# Side-chain swaps in a minibinder against Entamoeba EHI_110190

The target is EHI_110190, a protein-lysine N-methyltransferase from Entamoeba, possibly represented here by a single domain. The binder is a three-helix protein of 68 residues.

Target sequence: MSYLPEERLSKKEFWEECYNRELENFENNKNDIGEVWFGEDIAEQVVERLEEFATKEMKILDVGCGNGYTLSLLGKEGYQHLYGMDYSPASVKFTKKVLEQEGIDLSTVVIEQMDILEPNCLEHSQIQEMDIVIDKGTFDALMVAENQKERAAQYKKVLNQWLSKGGYFIITSCNWTEDELINWLGEGLEEEDKIADGNFEFGGSQGSKTTTIFFKKMIN

Starting binder: MNRDELEEALEERFEELMAENPDAGELTREEVEEDMEEVLDEDGGSLPPAELPLIFARVMRAVERKMQ

A model of the two together, with the target as the first chain:
């Protein structure tokens, strides 16, 4: 069995291999959509909490959409303007198949292959002026690398271009505490809500398995 | 072994390392990482391949906070 150091989470090849394997499994059994990163429960809690303020006409982006699970939840709830991106071509294909199987009209969604770390990644993108941007684990994966400051800066730059003033950025992390997420990404944003999910205890310290923050982009 | 049991095994190994090195102060992240990988080799093979890097990354972040 191959054992993966944490740095493999930042490698495109790792994720492409994972999604190709999961796509193959899905083709053989349509009930098998593979791994839902951090579990289905936190994704469902995020969508549930989002409904307290979101309208169905809002433009919603899932960053690193993977197998499309979060987007499928949103589609089932009737959100009309769904966007996704992933740097894995297999993920893009997989997401479209999952959404189609769930009865979501693909002509109403935008799913793009995109590497957020490329400086010109938005040049030909249809993803702009999002009311809601959701990241569940993609920032974590990108930050498992030696050049964290450069990666976070690029991520933040793209996020600012994606997100409309007054829009919401919702990030779920298993690697970063609330304070650390604020330090990396909080400039120009206000924390509106949070979810702490699961129990994690290590070395006598207690915390949550995941932390989710609902940020709102400042209007000025 | 499930995810919670693996995390407990990693915590137990880390506490053993810290107990073995209370005054040296020279235990590096790389040395801790190598020991944690041995736990993954012994106990992690029954988990889905995508879950192992996630668990390991979370544990190593916690280790880094403890080691300053």
């Amino acid at each position: 069995m191959s054992y993966l150091p944490e740095e493999r989470l930042s490698k495109k090849e790792f994720w492409e291999e994972c999604y190709n394997r999961e796509l193959e499994n899905f083709e053989n059994n349509k009930n098998d959509i593979g791994e839902v990163w951090f579990g289905e429960d936190i994704a469902e809690q995020v969508v549930e909490r989002l409904e307290e303020f979101a309208t169905k006409e809002m433009k919603i982006l899932d960053v690193g959409c993977g197998n499309g699970y979060t987007l499928s939840l949103l589609g089932k709830e009737g959100y009309q303007h769904l966007y996704g991106m992933d740097y894995s071509p297999a993920s893009v294909k997989f997401t479209k198949k999952v959404l189609e199987q769930e009865g979501i009209d693909l002509s109403t969604v935008v799913i793009e292959q995109m590497d957020i770390l490329e400086p010109n990644c938005l040049e030909h993108s249809q993803i702009q002026e999002m009311d809601i941007v959701i990241d569940k684990g993609t920032f974590d994966a990108l930050m498992v690398a030696e050049n964290q400051k450069e990666r976070a800066a690029q991520y933040k730059k793209v996020l600012n271009q994606w997100l409309s003033k007054g829009g919401y950025f919702i990030i779920t992390s298993c690697n970063w505490t609330e304070d650390e997420l604020i330090n990396w990404l909080g400039e120009g944003l206000e924390e509106e809500d949070k979810i702490a999910d699961g129990n994690f205890e290590f070395g006598g310290s207690q915390g949550s398995k995941t932390t989710t923050i609902f940020f709102k982009k400042m209007i000025n | 072994m499930n995810r919670d049991e693996l995390e407990e095994a990693l915590e137990e190994r880390f506490e053993e390392l810290m107990a073995e090195n209370p005054d040296a102060g020279e235990l590096t992240r790389e040395e801790v990482e190598e020991d944690m990988e041995e736990v993954l080799d012994e106990d992690g093979g029954s988990l889905p391949p995508a879950e192992l890097p996630l668990i390991f990354a979370r544990v190593m972040r916690a280790v880094e906070r403890k080691m300053q």

The site spans the target's N-terminal region around Y3 and L9, loops carrying W37, F38, C174 and N175, helical E180, and strands bearing F200, F202 and K209. All structures, and all gains, losses and ties described here, are estimates from computation, not measurements. Each candidate is built from and compared with the incumbent, the best design so far.

## E37I and P53L

With E37I in helix 2 and P53L in helix 3, the candidate ranks level with the starting design, which stays. I37 reaches target Y3, whereas the glutamate only grazed target P5. L53 keeps the proline's contacts with target L4, L9 and F14 and adds P5, without net benefit.

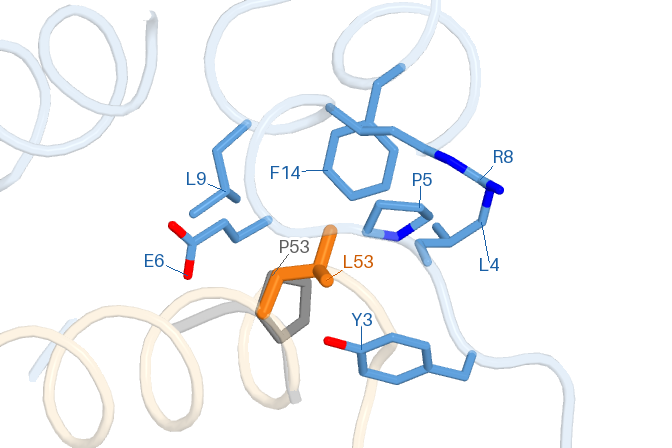
P53L near target Y3, L9 and F14, with the old side chain gray, the new one orange and target residues blue. Throughout, dashed lines are the polar contacts of just the one model drawn; the discussion ignores those that don't recur across predictions.

## F14R and R58K

Combining F14R in helix 1 with R58K in helix 3 underperforms in silico. Binder F14 lay against target F202, and R58 against target C174 and F200. The candidate cannot be placed reliably, so losing the aromatic pairing is only a possible cause.

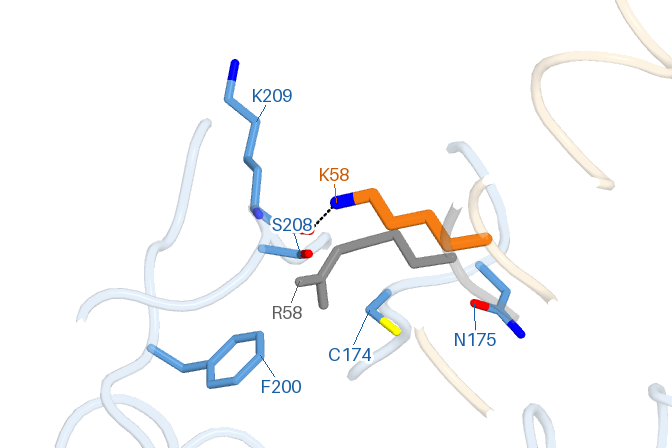
R58K near target C174, F200 and K209.

## E7T

The helix 1 swap E7T is inferior by the score. E7 touched target F200 and formed a salt bridge with target K209. Threonine cannot supply that charge, but the binding geometry is too uncertain to establish a reason.

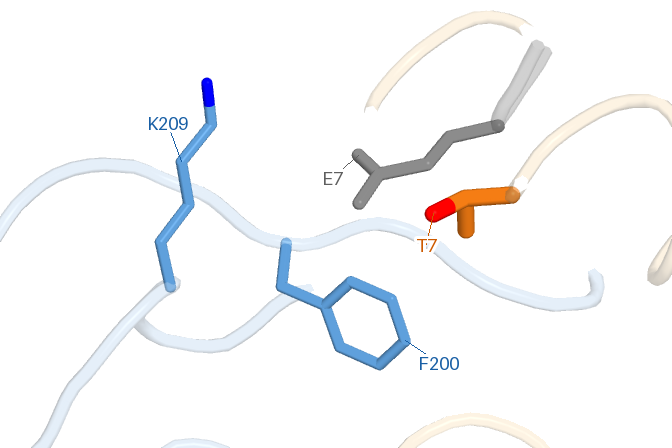
E7T beside target F200 and K209.

## E11D

E11D, also in helix 1, ranks higher and becomes the incumbent. Both acids touch target F202 and hydrogen-bond to the target's G203 backbone, so the contacts do not explain the gain. The shorter aspartate may sacrifice less flexibility in making the same bond.

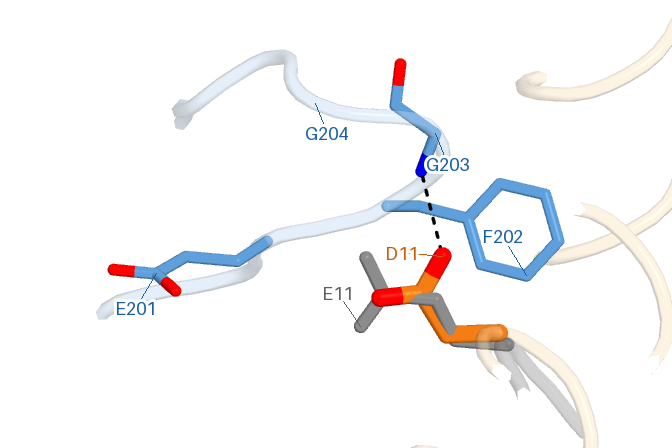
E11D beside target F202 and G203.

## F14N and E42L

Pairing F14N with E42L in helix 2 makes predicted affinity far lower, and no dependable placement emerges. Binder F14 covered target F202 and G203, while E42 had no persistent partner. Loss of the ring is again suspect, though an exposed leucine could also contribute.

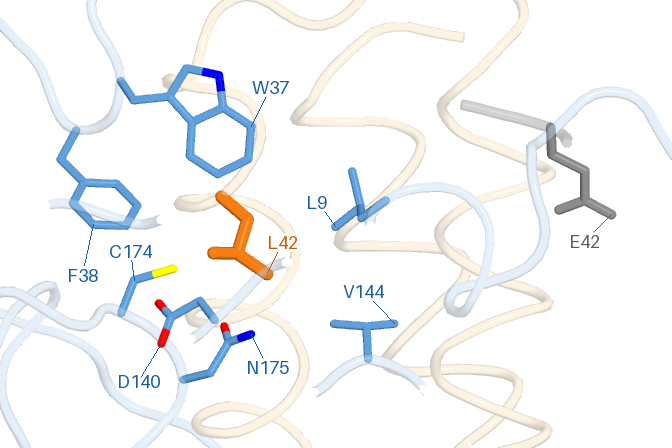
E42L, laid onto the earlier design's pose, with target W37, F38 and C174.

## A50P and L54Q

A50P and L54Q, early in helix 3, together outperform the incumbent in silico and are kept. A50 only brushed target F14, whereas P50 meets target W15 and W37. Position 54 moves from target W37 to F38 and C174. Proline suits a helix's first turn and aromatic neighbors, but either swap could be responsible.

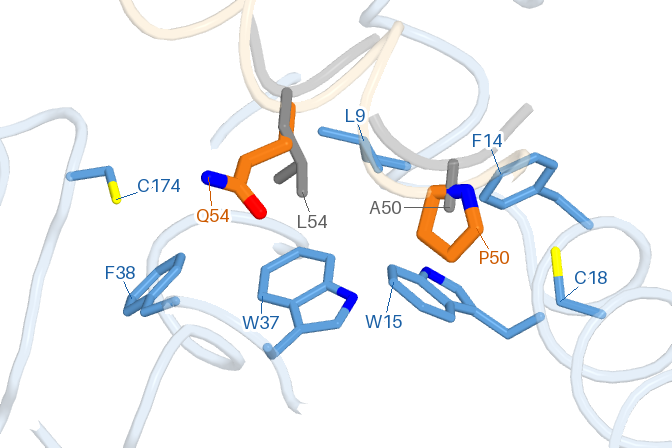
L54Q and A50P near target W15, W37, F38 and C174.

## M18R, P53D and R58Q

The candidate carrying M18R, P53D and R58Q is superior by the score, and all three swaps go forward. In helix 1, R18 hydrogen-bonds to the target's G203 backbone, where methionine had no lasting contact. P53 offered only nonpolar contact with target L4 and L9; D53 retains L9, hydrogen-bonds to target Y3 and forms a salt bridge with target R8.

Q58 removes a positive charge beside target K209, keeps the hydrogen bond to its backbone and adds bonds with target C174 and N175. Better polar complementarity plausibly underlies the joint gain.

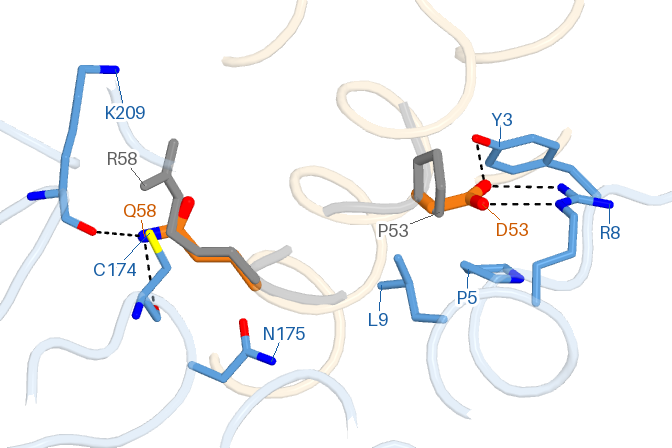
R58Q and P53D near target Y3, R8, C174 and K209.

## D41V and F56M

With D41V in helix 2 and F56M in helix 3, the binder is far less likely to bind, by the model. D41 only skimmed target M1 and Y3, while F56 rested against target Y3, P5 and E6. Flexible methionine may replace that flat ring poorly, but the swaps are unseparated and the new pose is unreliable.

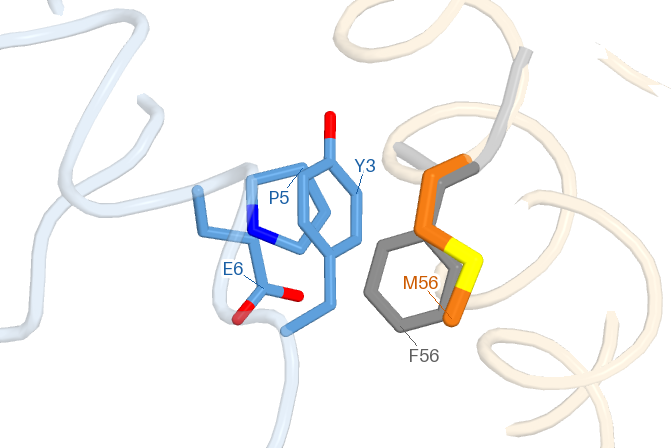
F56M near target Y3, P5 and E6.

## E7T and E37I

E7T and E37I together rank higher, giving a new incumbent. T7 keeps contact with target F200 but gives up the K209 salt bridge. I37 extends the glutamate's contact with target Y3 to P5, a suitable setting for a hydrophobic side chain. Neither swap was part of a gain earlier, so their value seems to depend on each other or on the intervening changes.

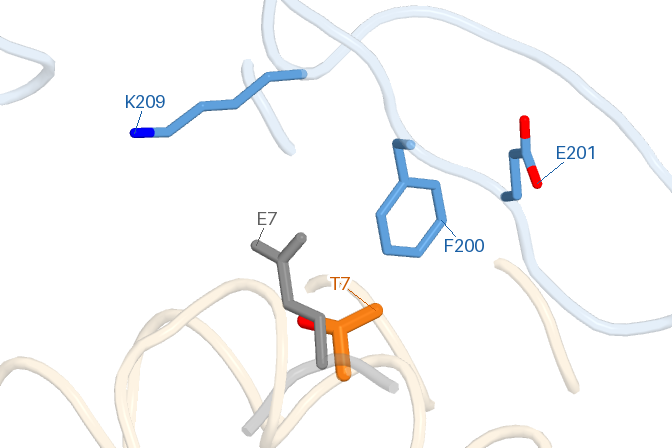
E7T with target F200, E201 and K209.

## Q58R

The reversion Q58R lowers predicted affinity. Arginine still touches target F200 and bonds to the backbone at K209, adding S208, but loses glutamine's hydrogen bond and contact with target C174. This lone swap supports keeping Q58, probably because a shorter, neutral amide fits better beside the target's lysine.

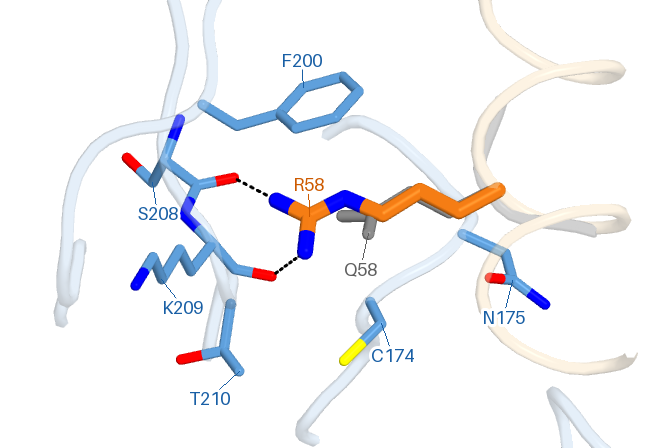
Q58R among target C174, F200, S208 and K209.

## D41E, Q54L and V59T

D41E, Q54L and V59T jointly underperform in silico. D41 now hydrogen-bonds to the target backbone at S2 and Y3, and the longer glutamate loses this hold. L54 retains glutamine's contacts with target W37 and F38 and adds C174. In helix 3, V59 touched target F200 and F202, while the more polar threonine keeps only F202. The losses at 41 and 59 may outweigh the added contact.

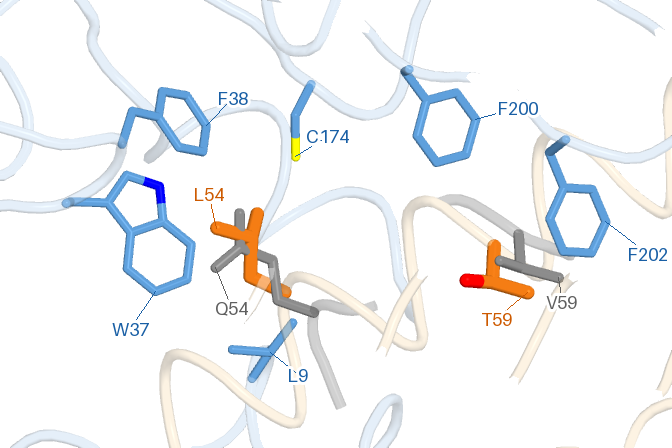
Q54L and V59T near target W37, F38, F200 and F202.

## A57S and K66L

For A57S with K66L, both in helix 3, predicted affinity is higher, and the pair is adopted. Alanine lay at the fringe of target V144 and N175; serine's hydroxyl can hydrogen-bond, and S57 engages N175. L66 trades lysine's hydrogen bonds to target G203 and S205 for nonpolar contact with F202, still touching G203. Either change could account for the gain.

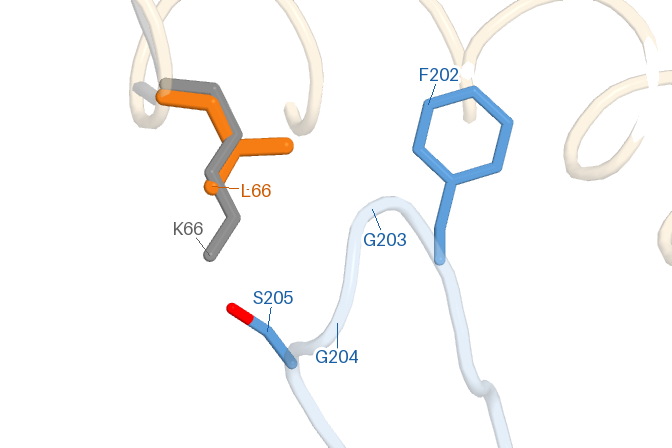
K66L beside target F202, G203 and S205.

## D53A and Q58R

D53A combined with Q58R is far inferior by the score. Alanine touches target P5 and L9 but forfeits the Y3 hydrogen bond and R8 salt bridge. R58 loses glutamine's hydrogen bonds, and the binder shifts. The drop exceeds that of Q58R alone in the preceding incumbent, suggesting that D53 helps fix the orientation.

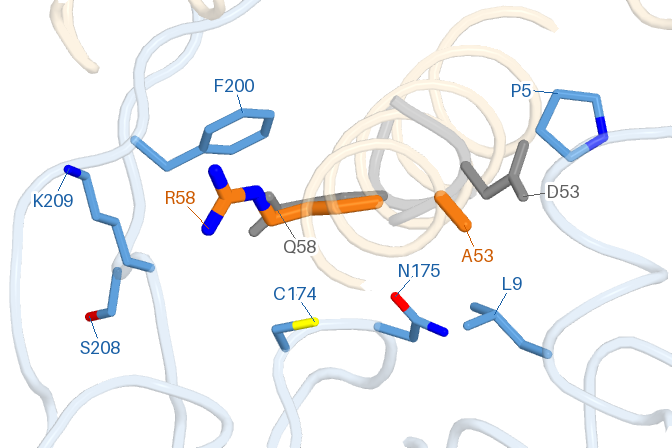
Q58R and D53A near target L9, C174, F200 and K209.

## R29Y and P49E

R29Y in helix 2 with P49E at the start of helix 3 leaves the ranking essentially unchanged, so the incumbent stands. Neither residue at 29 steadily contacts the target. E49 forms a salt bridge with target R8, which proline scarcely reached, while binder I37 loses target Y3. An extra ion pair does not guarantee improvement.

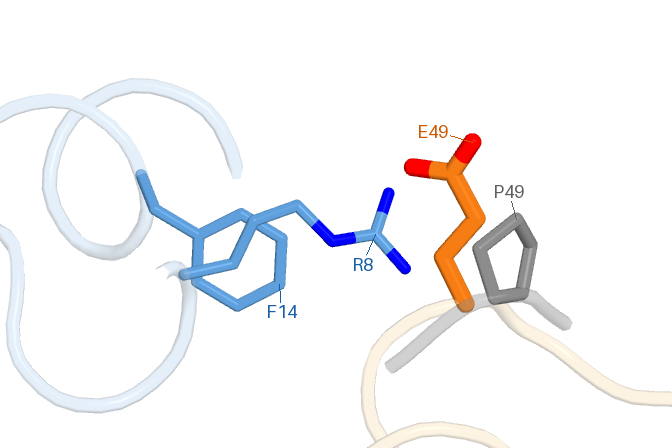
P49E near target R8 and F14.

## Q58R and V59A

Together, Q58R and V59A rank far lower. R58 bonds to the target backbone at C174 and S208 but loses glutamine's bonds with K209 and N175. A59 touches target F202 but, unlike valine, misses F200. Reduced hydrophobic filling probably compounds the cost of arginine.

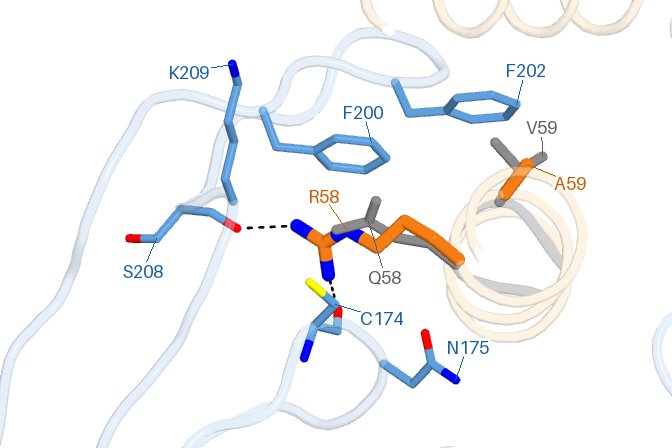
Q58R and V59A near target C174, F200, F202 and K209.

## E33R, P49A and R65P

E33R, P49A and R65P make binding far less likely, by the model. Position 33 in helix 2 remains marginal to target P5, and position 49 moves from the edge of target R8 onto F14. R65 had hydrogen-bonded to the target's N175 backbone, touched T177 and formed a salt bridge with E180. Proline loses all of this and may disrupt late helix 3, making it the likeliest cause.

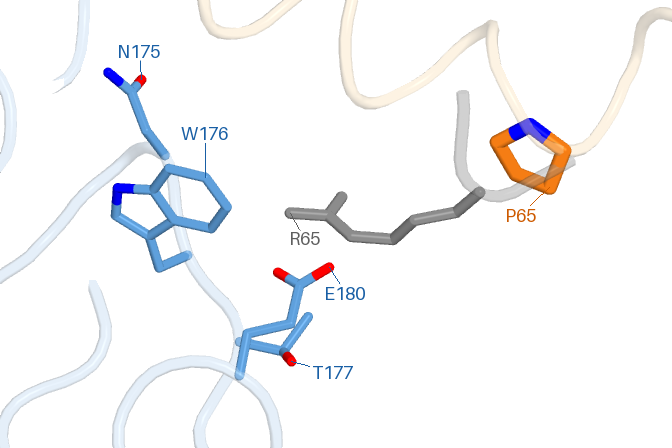
R65P near target N175, T177 and E180.

## What this target wants from a binder

The best design is the A57S and K66L candidate, which also carries E7T, E11D, M18R, E37I, A50P, P53D, L54Q and R58Q. It ranks far higher than the start, with a confidently predicted interface.

Final binder: MNRDELTEALDERFEELRAENPDAGELTREEVEEDMIEVLDEDGGSLPPPELDQIFSQVMRAVERLMQ

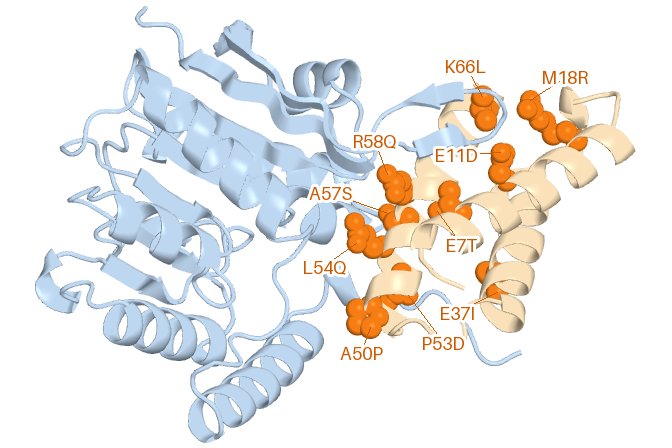
The final complex, with the target pale blue, the binder pale orange and side chains that differ from the start as orange spheres.

The predictions favor nonpolar cover over two target patches. Binder F14, V59, A62, V63 and L66 gather around target F202, with V59 and A62 also reaching F200. Binder I37, L40, L52 and F56 surround target Y3.

Around these patches, the favored designs use short acids at binder 11, 41 and 53, facing the target's G203 backbone, N-terminal backbone and R8, respectively. Neutral polar S57 and Q58 engage the target's C174–N175 loop, R18 reaches target G203, and R61 and R65 pair with target E180.

The predictions disfavor arginine at binder 58. Less certainly, because these swaps came in groups, they argue against removing the rings at 14 or 56, replacing aspartate at 41 or 53, making 59 smaller or polar, and placing proline at 65.